# Substitutions in a minibinder against a beta-1,4-galactosyltransferase

A phenylalanine stood out among the aliphatic and charged side chains of the C-terminal helix of the target, a beta-1,4-galactosyltransferase from unclassified Candidatus Omnitrophota. The binder was an 86-residue helical miniprotein. All structures and effects on binding came from computation, and none was measured experimentally.

Target sequence: MIFITVGGGPFYGFNRLIEEIDRIAPALKEDVVVQKGCSTYEPKNLTSFRFLSFNTSVSYFKKANVVVGHAGAGTILLSRMLNKPFVAVPRSHEKKEIFDAHQLETAKRIESKEMVEVVYDIADTENAIRKSLLKINKTWPPSEGRQAAVKTIRNFLKKEKENK

Starting binder: MFKERLEYILKALESDDDDDEQAAEELLNIFQEAKTDKKARKLFKKLYREVDFDDKLEIFEIILKKHEDGDDNEFVVDALDEIVLV

Modelled complex:
Amino acid sequence: MIFITVGGGPFYGFNRLIEEIDRIAPALKEDVVVQKGCSTYEPKNLTSFRFLSFNTSVSYFKKANVVVGHAGAGTILLSRMLNKPFVAVPRSHEKKEIFDAHQLETAKRIESKEMVEVVYDIADTENAIRKSLLKINKTWPPSEGRQAAVKTIRNFLKKEKENK
Amino acid sequence: MFKERLEYILKALESDDDDDEQAAEELLNIFQEAKTDKKARKLFKKLYREVDFDDKLEIFEIILKKHEDGDDNEFVVDALDEIVLV
């Protein structure tokens, strides 16, 4: 199974991704499930849902061989925690798919990660999925843990004191 | 108040005790307040913007591991996607 998610937000659709997934789905020889949110495109070749509860979304992540999604930090974190290969398709501010360009910045930060394939051109989506299917038995590297979190909070608090 | 809560979280995370659950709960409370409180939201956005991306994942993984299921994790995931805080 391949799980596609555009996130839970109520304001922005991601038709560009949903349309491409619908077009390539017959060739993938995998069950394709899409959580499409506010996207208006009605797919013809796959199972789709608008919104899913968190627990239902986690169950689809767990069943998936590959997760394809927008480049949202929460979606990336779930893929890492559940040890799934991830295909990141950043929402474009220029195409009015998001309120700013932060997903493009996120995609650039994660593209070096072995478990991630980034799709900048939507036409490359099928190839990115096929590359990720070869990674089903691989694992994300271990997290750096709470010491990284401690360092981050300490540095933030130090900056706040200095800005008086 | 917000800075004091972050200092509390820091002390809990620096401890060898079983304080990780308390830190996770306080972080979740801060995120819940940012949902409705304009001051809390501005401070949360500042913290979020100044933290490196990989460090965000480490901080929020602490929360999600303590609350693997439920509506609280939905809010954290949505906040990380910056959808709820827009």

Each candidate was built on and compared with the incumbent, the best design up to that point. The first incumbent, the starting binder, had no reliably modelled position on the target.

## V51Q + F53Q

V51Q + F53Q was predicted to weaken binding. Polar glutamines replaced hydrophobic residues in a binder loop and helix 4. Neither design could be placed reliably, so no contacts explained the result, and the starting binder was kept.

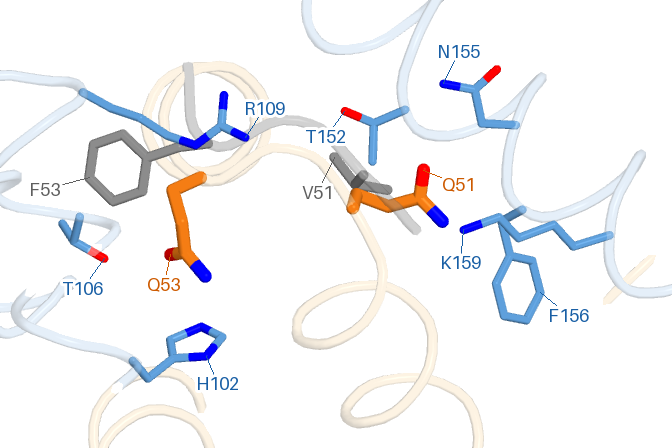
V51Q + F53Q near target Arg109 and Phe156, with old side chains gray, new ones orange and target residues blue. Throughout, dashed lines are the polar contacts of just the one model drawn; the text counts only contacts that most of the models share.

## K46F + I59T

Binding was predicted to strengthen with K46F + I59T, which became the incumbent. A defined complex emerged. In binder helix 3, Phe46 lay against target Asn155, Phe156 and Lys159, where a ring probably suited the aromatic and cationic neighbours better than lysine. In helix 4, Thr59 touched target Ala149 and hydrogen-bonded to Thr152 and the backbone of Ala148 and Ala149, which isoleucine's side chain could not do. Either substitution may have driven the gain.

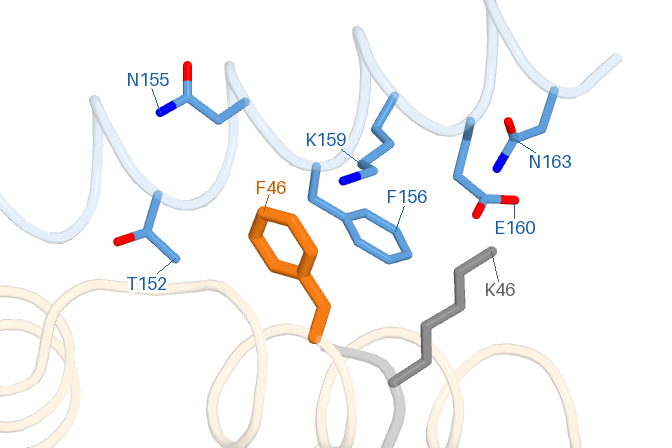
K46F beside target Asn155, Phe156 and Lys159.

## E68S + D81N

E68S + D81N was predicted to weaken binding greatly and was dropped. The complex became uncertain. Binder loop residue Glu68 had only grazed the target, whereas Asp81, in helix 5, had hydrogen-bonded to target His70, Thr75 and the backbone of Ala73, Gly74 and Thr75. Backbone amides at the start of a helix commonly favor a carboxylate, so neutral asparagine was the likelier cause.

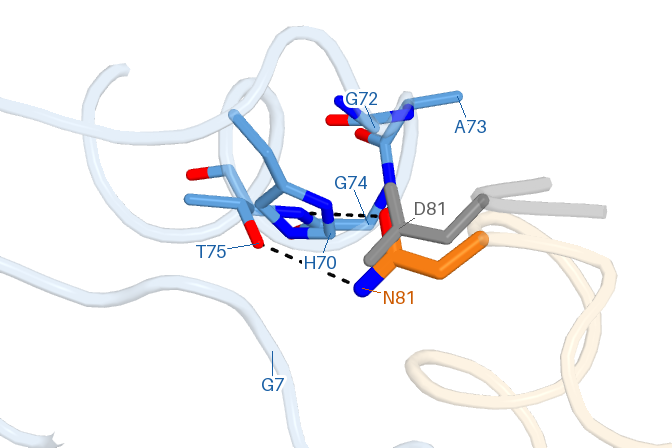
D81N beside target His70, Ala73, Gly74 and Thr75.

## D81L + I83H

A large predicted weakening also ruled out D81L + I83H. No dependable binding mode remained. Leucine could not reproduce the hydrogen bonds of binder Asp81, and a polar ring replaced Ile83, its helix 5 neighbour, which had rested on target Gly7, Gly8 and Gly9. Both could have contributed.

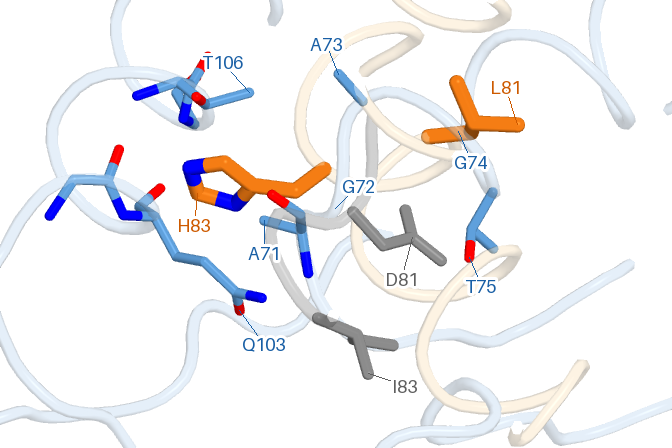
D81L + I83H laid onto the earlier pose, near target Gly74, Thr75 and His102.

## E14Q + F46K + D69Q

E14Q + F46K + D69Q was predicted to weaken binding and was not kept. The binder's placement became unreliable. Glutamines removed the charges behind salt bridges from Glu14 (helix 1) to target Arg154 and from Asp69 (a loop) to target Lys62. Restoring Lys46 also removed the ring beside target Phe156, so the loss fitted a role for Phe46 without isolating it.

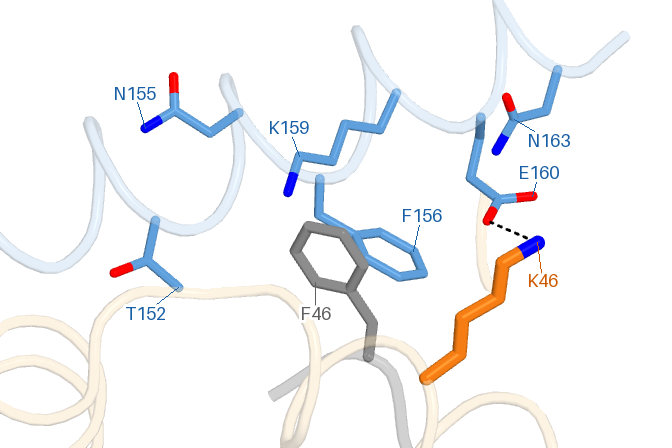
F46K beside target Asn155, Phe156 and Lys159.

## N73D + E74Q

Predicted binding weakened sharply with N73D + E74Q, and the incumbent stood. Both original residues, in binder helix 5, had leaned on target Phe54, and the candidate lacked a settled position. Moving a negative charge to position 73 may have been unfavorable beside that ring, although the contacts did not establish this.

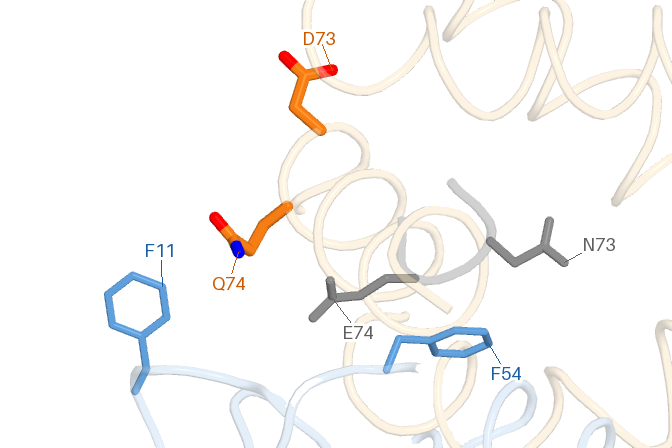
N73D + E74Q laid onto the earlier pose, near target Phe11 and Phe54.

## E58L + E82D

E58L + E82D was rejected, with binding predicted to be much weaker. The model no longer settled on a complex. Binder Glu58, in helix 4, had formed a salt bridge with target Arg80 and a hydrogen bond to the Glu144 backbone, neither available to leucine's side chain. Glu82, in helix 5, had reached target Phe99 and hydrogen-bonded to His102, and aspartate may have been too short there.

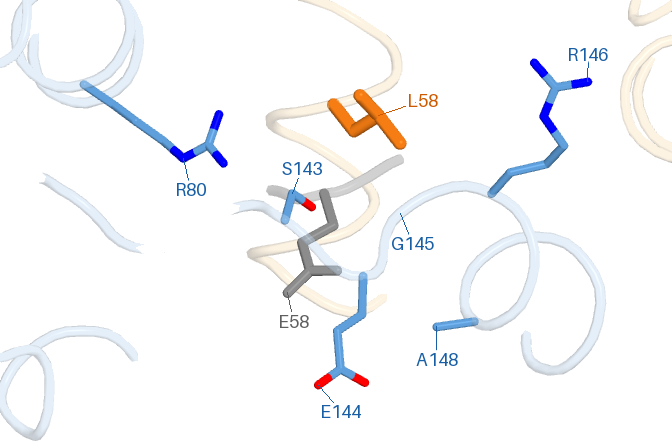
E58L near target Arg80 and Glu144.

## E58D + V77L

E58D + V77L was predicted to strengthen binding and was carried forward. Binder Asp58 kept the bonds to target Arg80 and Glu144 and added a hydrogen bond to Ser143, suggesting that the carboxylate mattered more than its reach. In helix 5, the larger Leu77 still met target Phe54 and Gly74 but exchanged contact with target Leu78 for target Leu77. The binder's Asp17 backbone also gained a hydrogen bond to target Arg146.

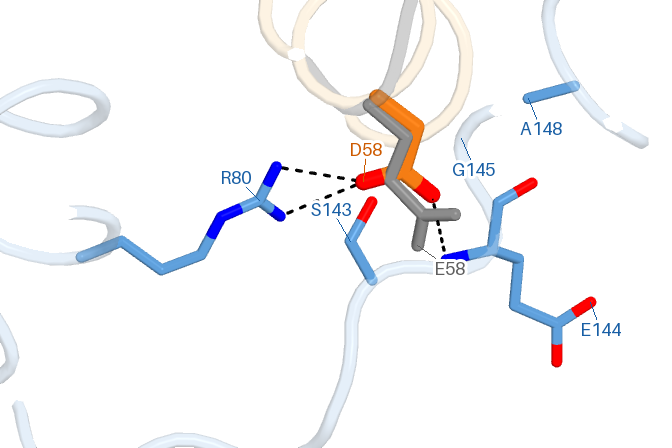
E58D near target Arg80, Ser143 and Glu144.

## D55M + D81H

With D55M + D81H, binding was predicted to weaken substantially, so neither was adopted. No reliable complex formed. Methionine removed the helix 4 charge that had paired with target Lys151, while histidine put a bulky ring where binder Asp81 had bonded to the target's His70–Thr75 segment. Either loss could have been responsible.

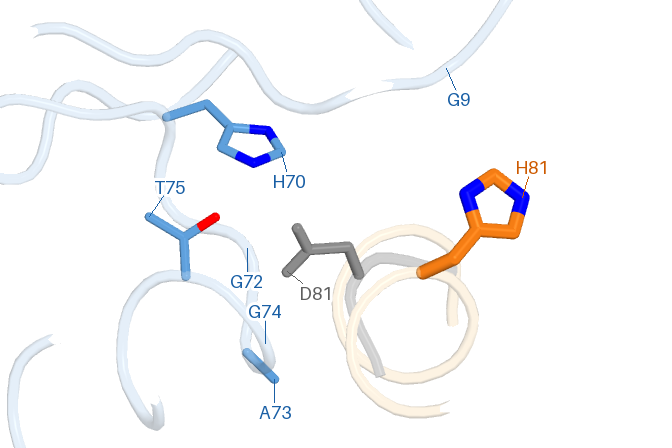
D81H laid onto the earlier pose, near target His70, Gly74 and Thr75.

## L64V + D69L + L80Q

L64V + D69L + L80Q was predicted to weaken binding severely and was discarded. Its placement was uncertain. Binder Leu64, in a loop, had contacted target Met81, and Leu80, in helix 5, had covered target Ala73 and Gly74. Shortening one and making the other polar probably reduced hydrophobic burial. Binder Asp69 had been only marginally in contact in this incumbent.

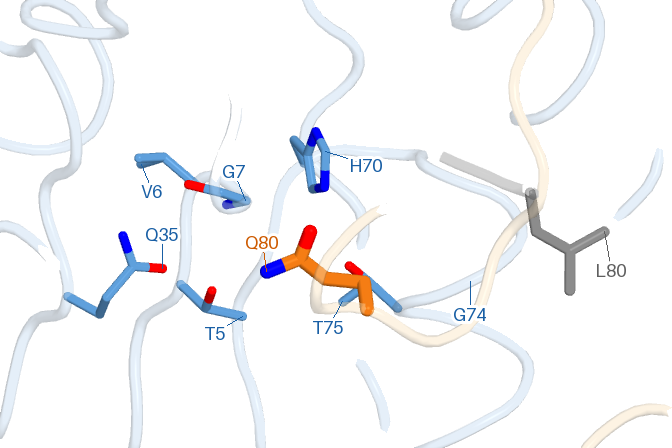
L80Q laid onto the earlier pose, near target His70, Gly74 and Thr75.

## I62L + E74R

Stronger binding was predicted for I62L + E74R, making it the incumbent. Binder Arg74 stayed against target Phe54 and added a hydrogen bond to the target's Leu52 backbone, plausibly through its long, donor-rich side chain. In helix 4, Leu62 retained target Gly145 but lost Arg146, and Asp58 lost its bond to target Ser143. These mixed changes only partly explained the gain.

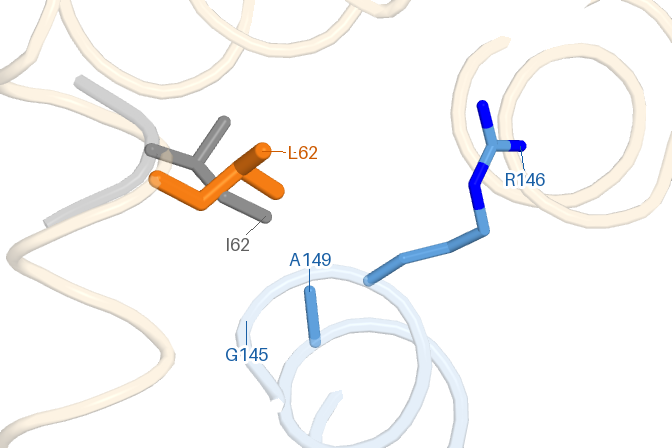
I62L near target Gly145, Arg146 and Ala149.

## L57I + L77S

L57I + L77S brought a steep predicted weakening of binding and was set aside. The binding mode became undefined. Serine removed most of the hydrophobic surface that binder Leu77 had offered target Phe54 and Gly74. In helix 4, Leu57 had touched target Ala73 and bonded through its backbone to Arg80, an arrangement that beta-branched isoleucine may have disturbed.

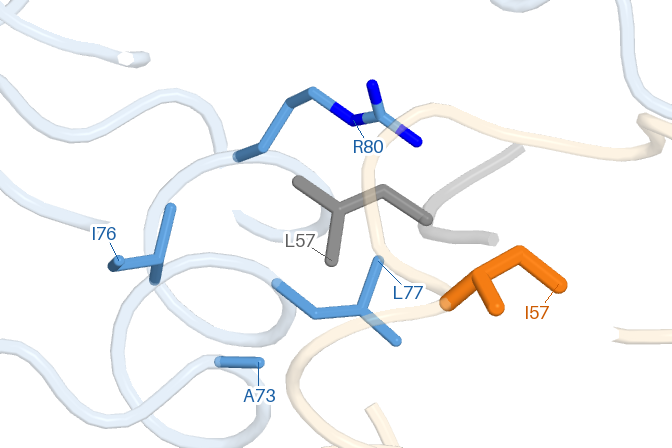
L57I laid onto the earlier pose, near target Ala73, Leu77 and Arg80.

## D54Y + L80F

D54Y + L80F was predicted to weaken binding markedly, leaving the incumbent unchanged. In binder helix 4, Tyr54 reached target Ala73 and Leu77 but gave up the aspartate's salt bridge to Lys113. Binder Phe80 kept touching target Ala73 but lost Gly74 and a backbone-to-backbone hydrogen bond with Ala73. Distant contacts with target Thr152 and Ile153 also vanished, suggesting that the bulkier rings shifted the binder.

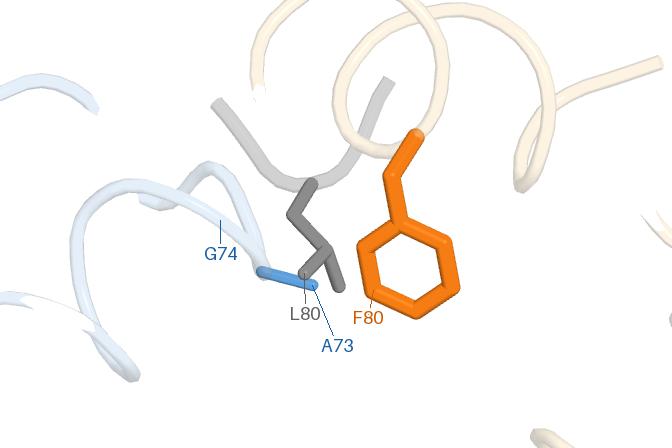
L80F near target Ala73 and Gly74, with the old binder laid onto the new pose.

## E14D + G70A

Predicted binding was essentially unchanged by E14D + G70A, and the incumbent was retained. Binder Asp14 preserved the contact with target Val150 and the salt bridge to Arg154, so either acid appeared adequate. Loop position 70 stayed peripheral, and scattered gains and losses elsewhere apparently balanced.

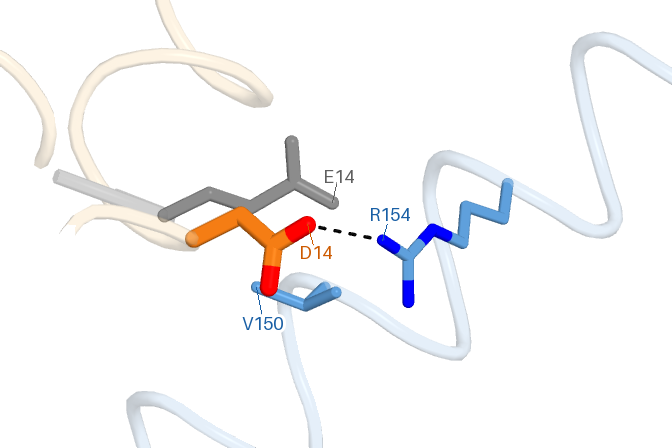
E14D beside target Val150 and Arg154.

## D18S + D81S

D18S + D81S was predicted to weaken binding and was not adopted. Binder loop position 18 merely brushed target Arg146 before and after, whereas Ser81 made no persistent contact, forfeiting the aspartate's whole network. The complex remained defined and the penalty was milder than for earlier candidates altered at position 81, perhaps because small serine avoided crowding, though the accompanying substitutions differed.

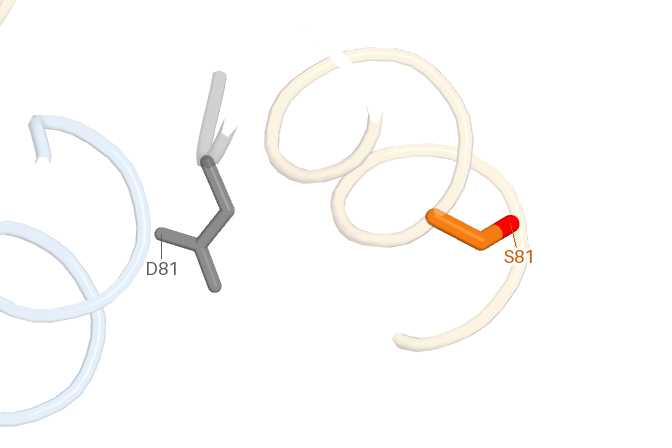
D81S, with the old binder laid onto the new pose and no target residue close enough to be drawn.

## D17F + E50D + T59A

Far weaker binding was predicted for D17F + E50D + T59A, which was discarded. It could not be positioned reliably. Alanine removed the binder's Thr59 hydroxyl beside the backbone of target Ala148 and Ala149, and shortening Glu50, in helix 3, may have strained its salt bridge to target Lys159. Loop residue Asp17 had bonded to target Arg146 through its backbone, so the effect of phenylalanine was unclear.

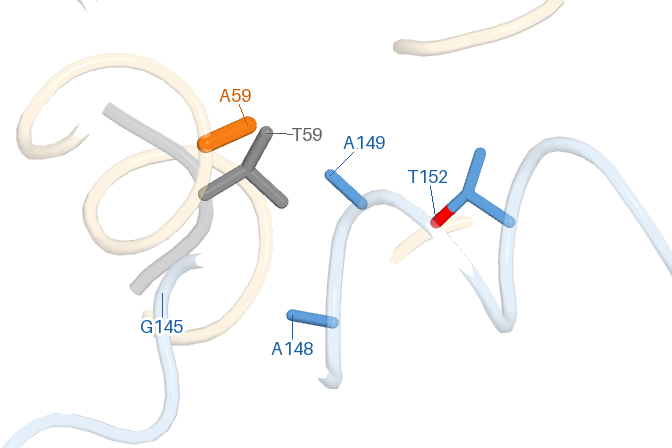
T59A near target Ala148, Ala149 and Thr152.

## A12W + D81Y + E82Y

A12W + D81Y + E82Y was predicted to weaken binding considerably, and the incumbent held. Binder Tyr81 touched only target Gly8 in place of the aspartate's network, and Tyr82 lost the glutamate's contacts with target Phe99 and His102. Trp12, in helix 1, remained marginal to target Arg146. Contacts changed elsewhere too, as though the binder had moved to accommodate the rings.

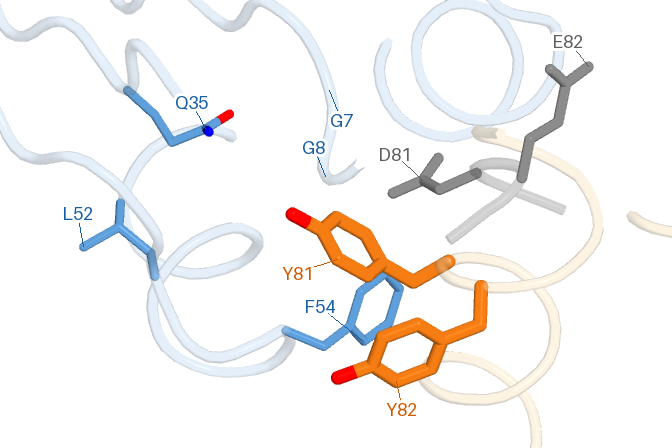
D81Y + E82Y near target Gly7, Gly8 and Phe54, with the old binder laid onto the new pose.

## L43F + L64Y + V84S

L43F + L64Y + V84S was predicted to strengthen binding and replaced the incumbent. In binder helix 3, Phe43 kept the leucine's contact with target Phe156 and added Thr152 and Ile153. Binder Tyr64 likewise retained target Met81 and reached Phe54. Ser84, in helix 5, only skimmed target Ala73 and His102, where valine had made no lasting contact. Wider aromatic coverage probably outweighed losses elsewhere, including the salt bridge from binder Asp52 to target Arg109, although no substitution was isolated.

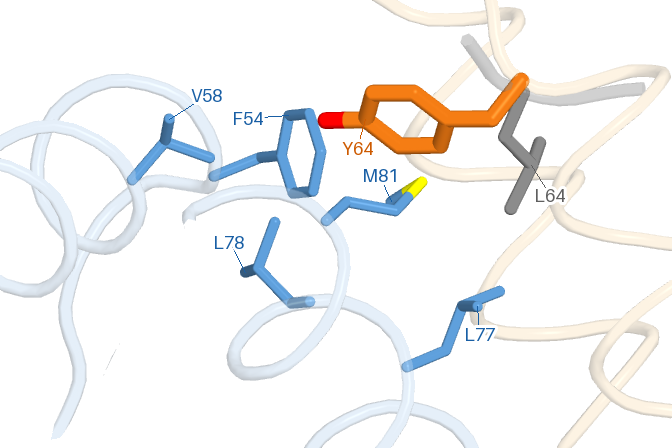
L64Y near target Phe54, Leu78 and Met81.

## The resulting design

The last incumbent was the best overall, with a well-defined modelled interface and far stronger predicted binding than the starting binder. It carried L43F + K46F + E58D + I59T + I62L + L64Y + E74R + L77 in place of valine + V84S.

Final binder: MFKERLEYILKALESDDDDDEQAAEELLNIFQEAKTDKKARKFFKFLYREVDFDDKLDTFELIYKKHEDGDDNRFVLDALDEISLV

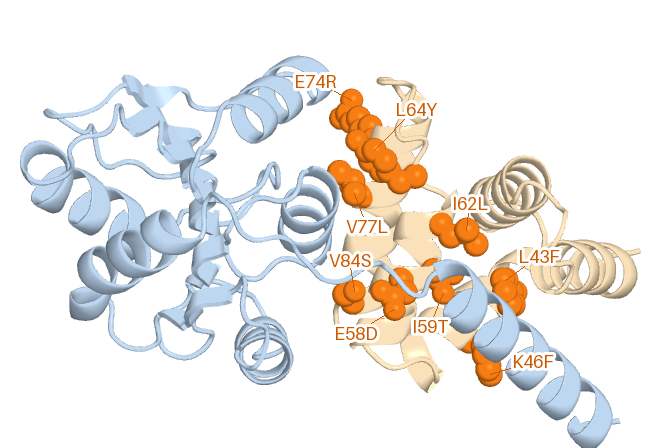
The final complex, with the target pale blue, the binder pale orange and side chains differing from the start as orange spheres.

## What the target favored

The predictions favored hydrophobic coverage of two regions. On the target's C-terminal helix, binder Phe43 and Phe46 met Thr152 and Phe156, supported by Leu6, Ile9 and Leu10 from helix 1. Around target Phe54, Ala73, Leu77 and Met81, they favored binder Tyr64, Leu77 and Leu80, with Arg74 alongside. Binder Phe53 lay against target Thr106, Arg109 and Ile110, and small, polar Thr59 suited target Ala149.

Binder acids were favored opposite target bases: Asp58 with Arg80, Asp54 with Lys113, Asp55 with Lys151, Glu50 with Lys159, and either acid at position 14 with Arg154. The most consistent preference was for binder Asp81 against the backbone of target Ala73 and Gly74. Every candidate replacing it was predicted to bind more weakly, although each also carried other substitutions.

The predictions therefore argued against neutralizing these acids, making binder Leu77 or Leu80 polar, or crowding positions 80 to 82 with rings. Aromatic substitutions fared best where they extended hydrophobic contact without displacing a salt bridge or hydrogen bond at that position.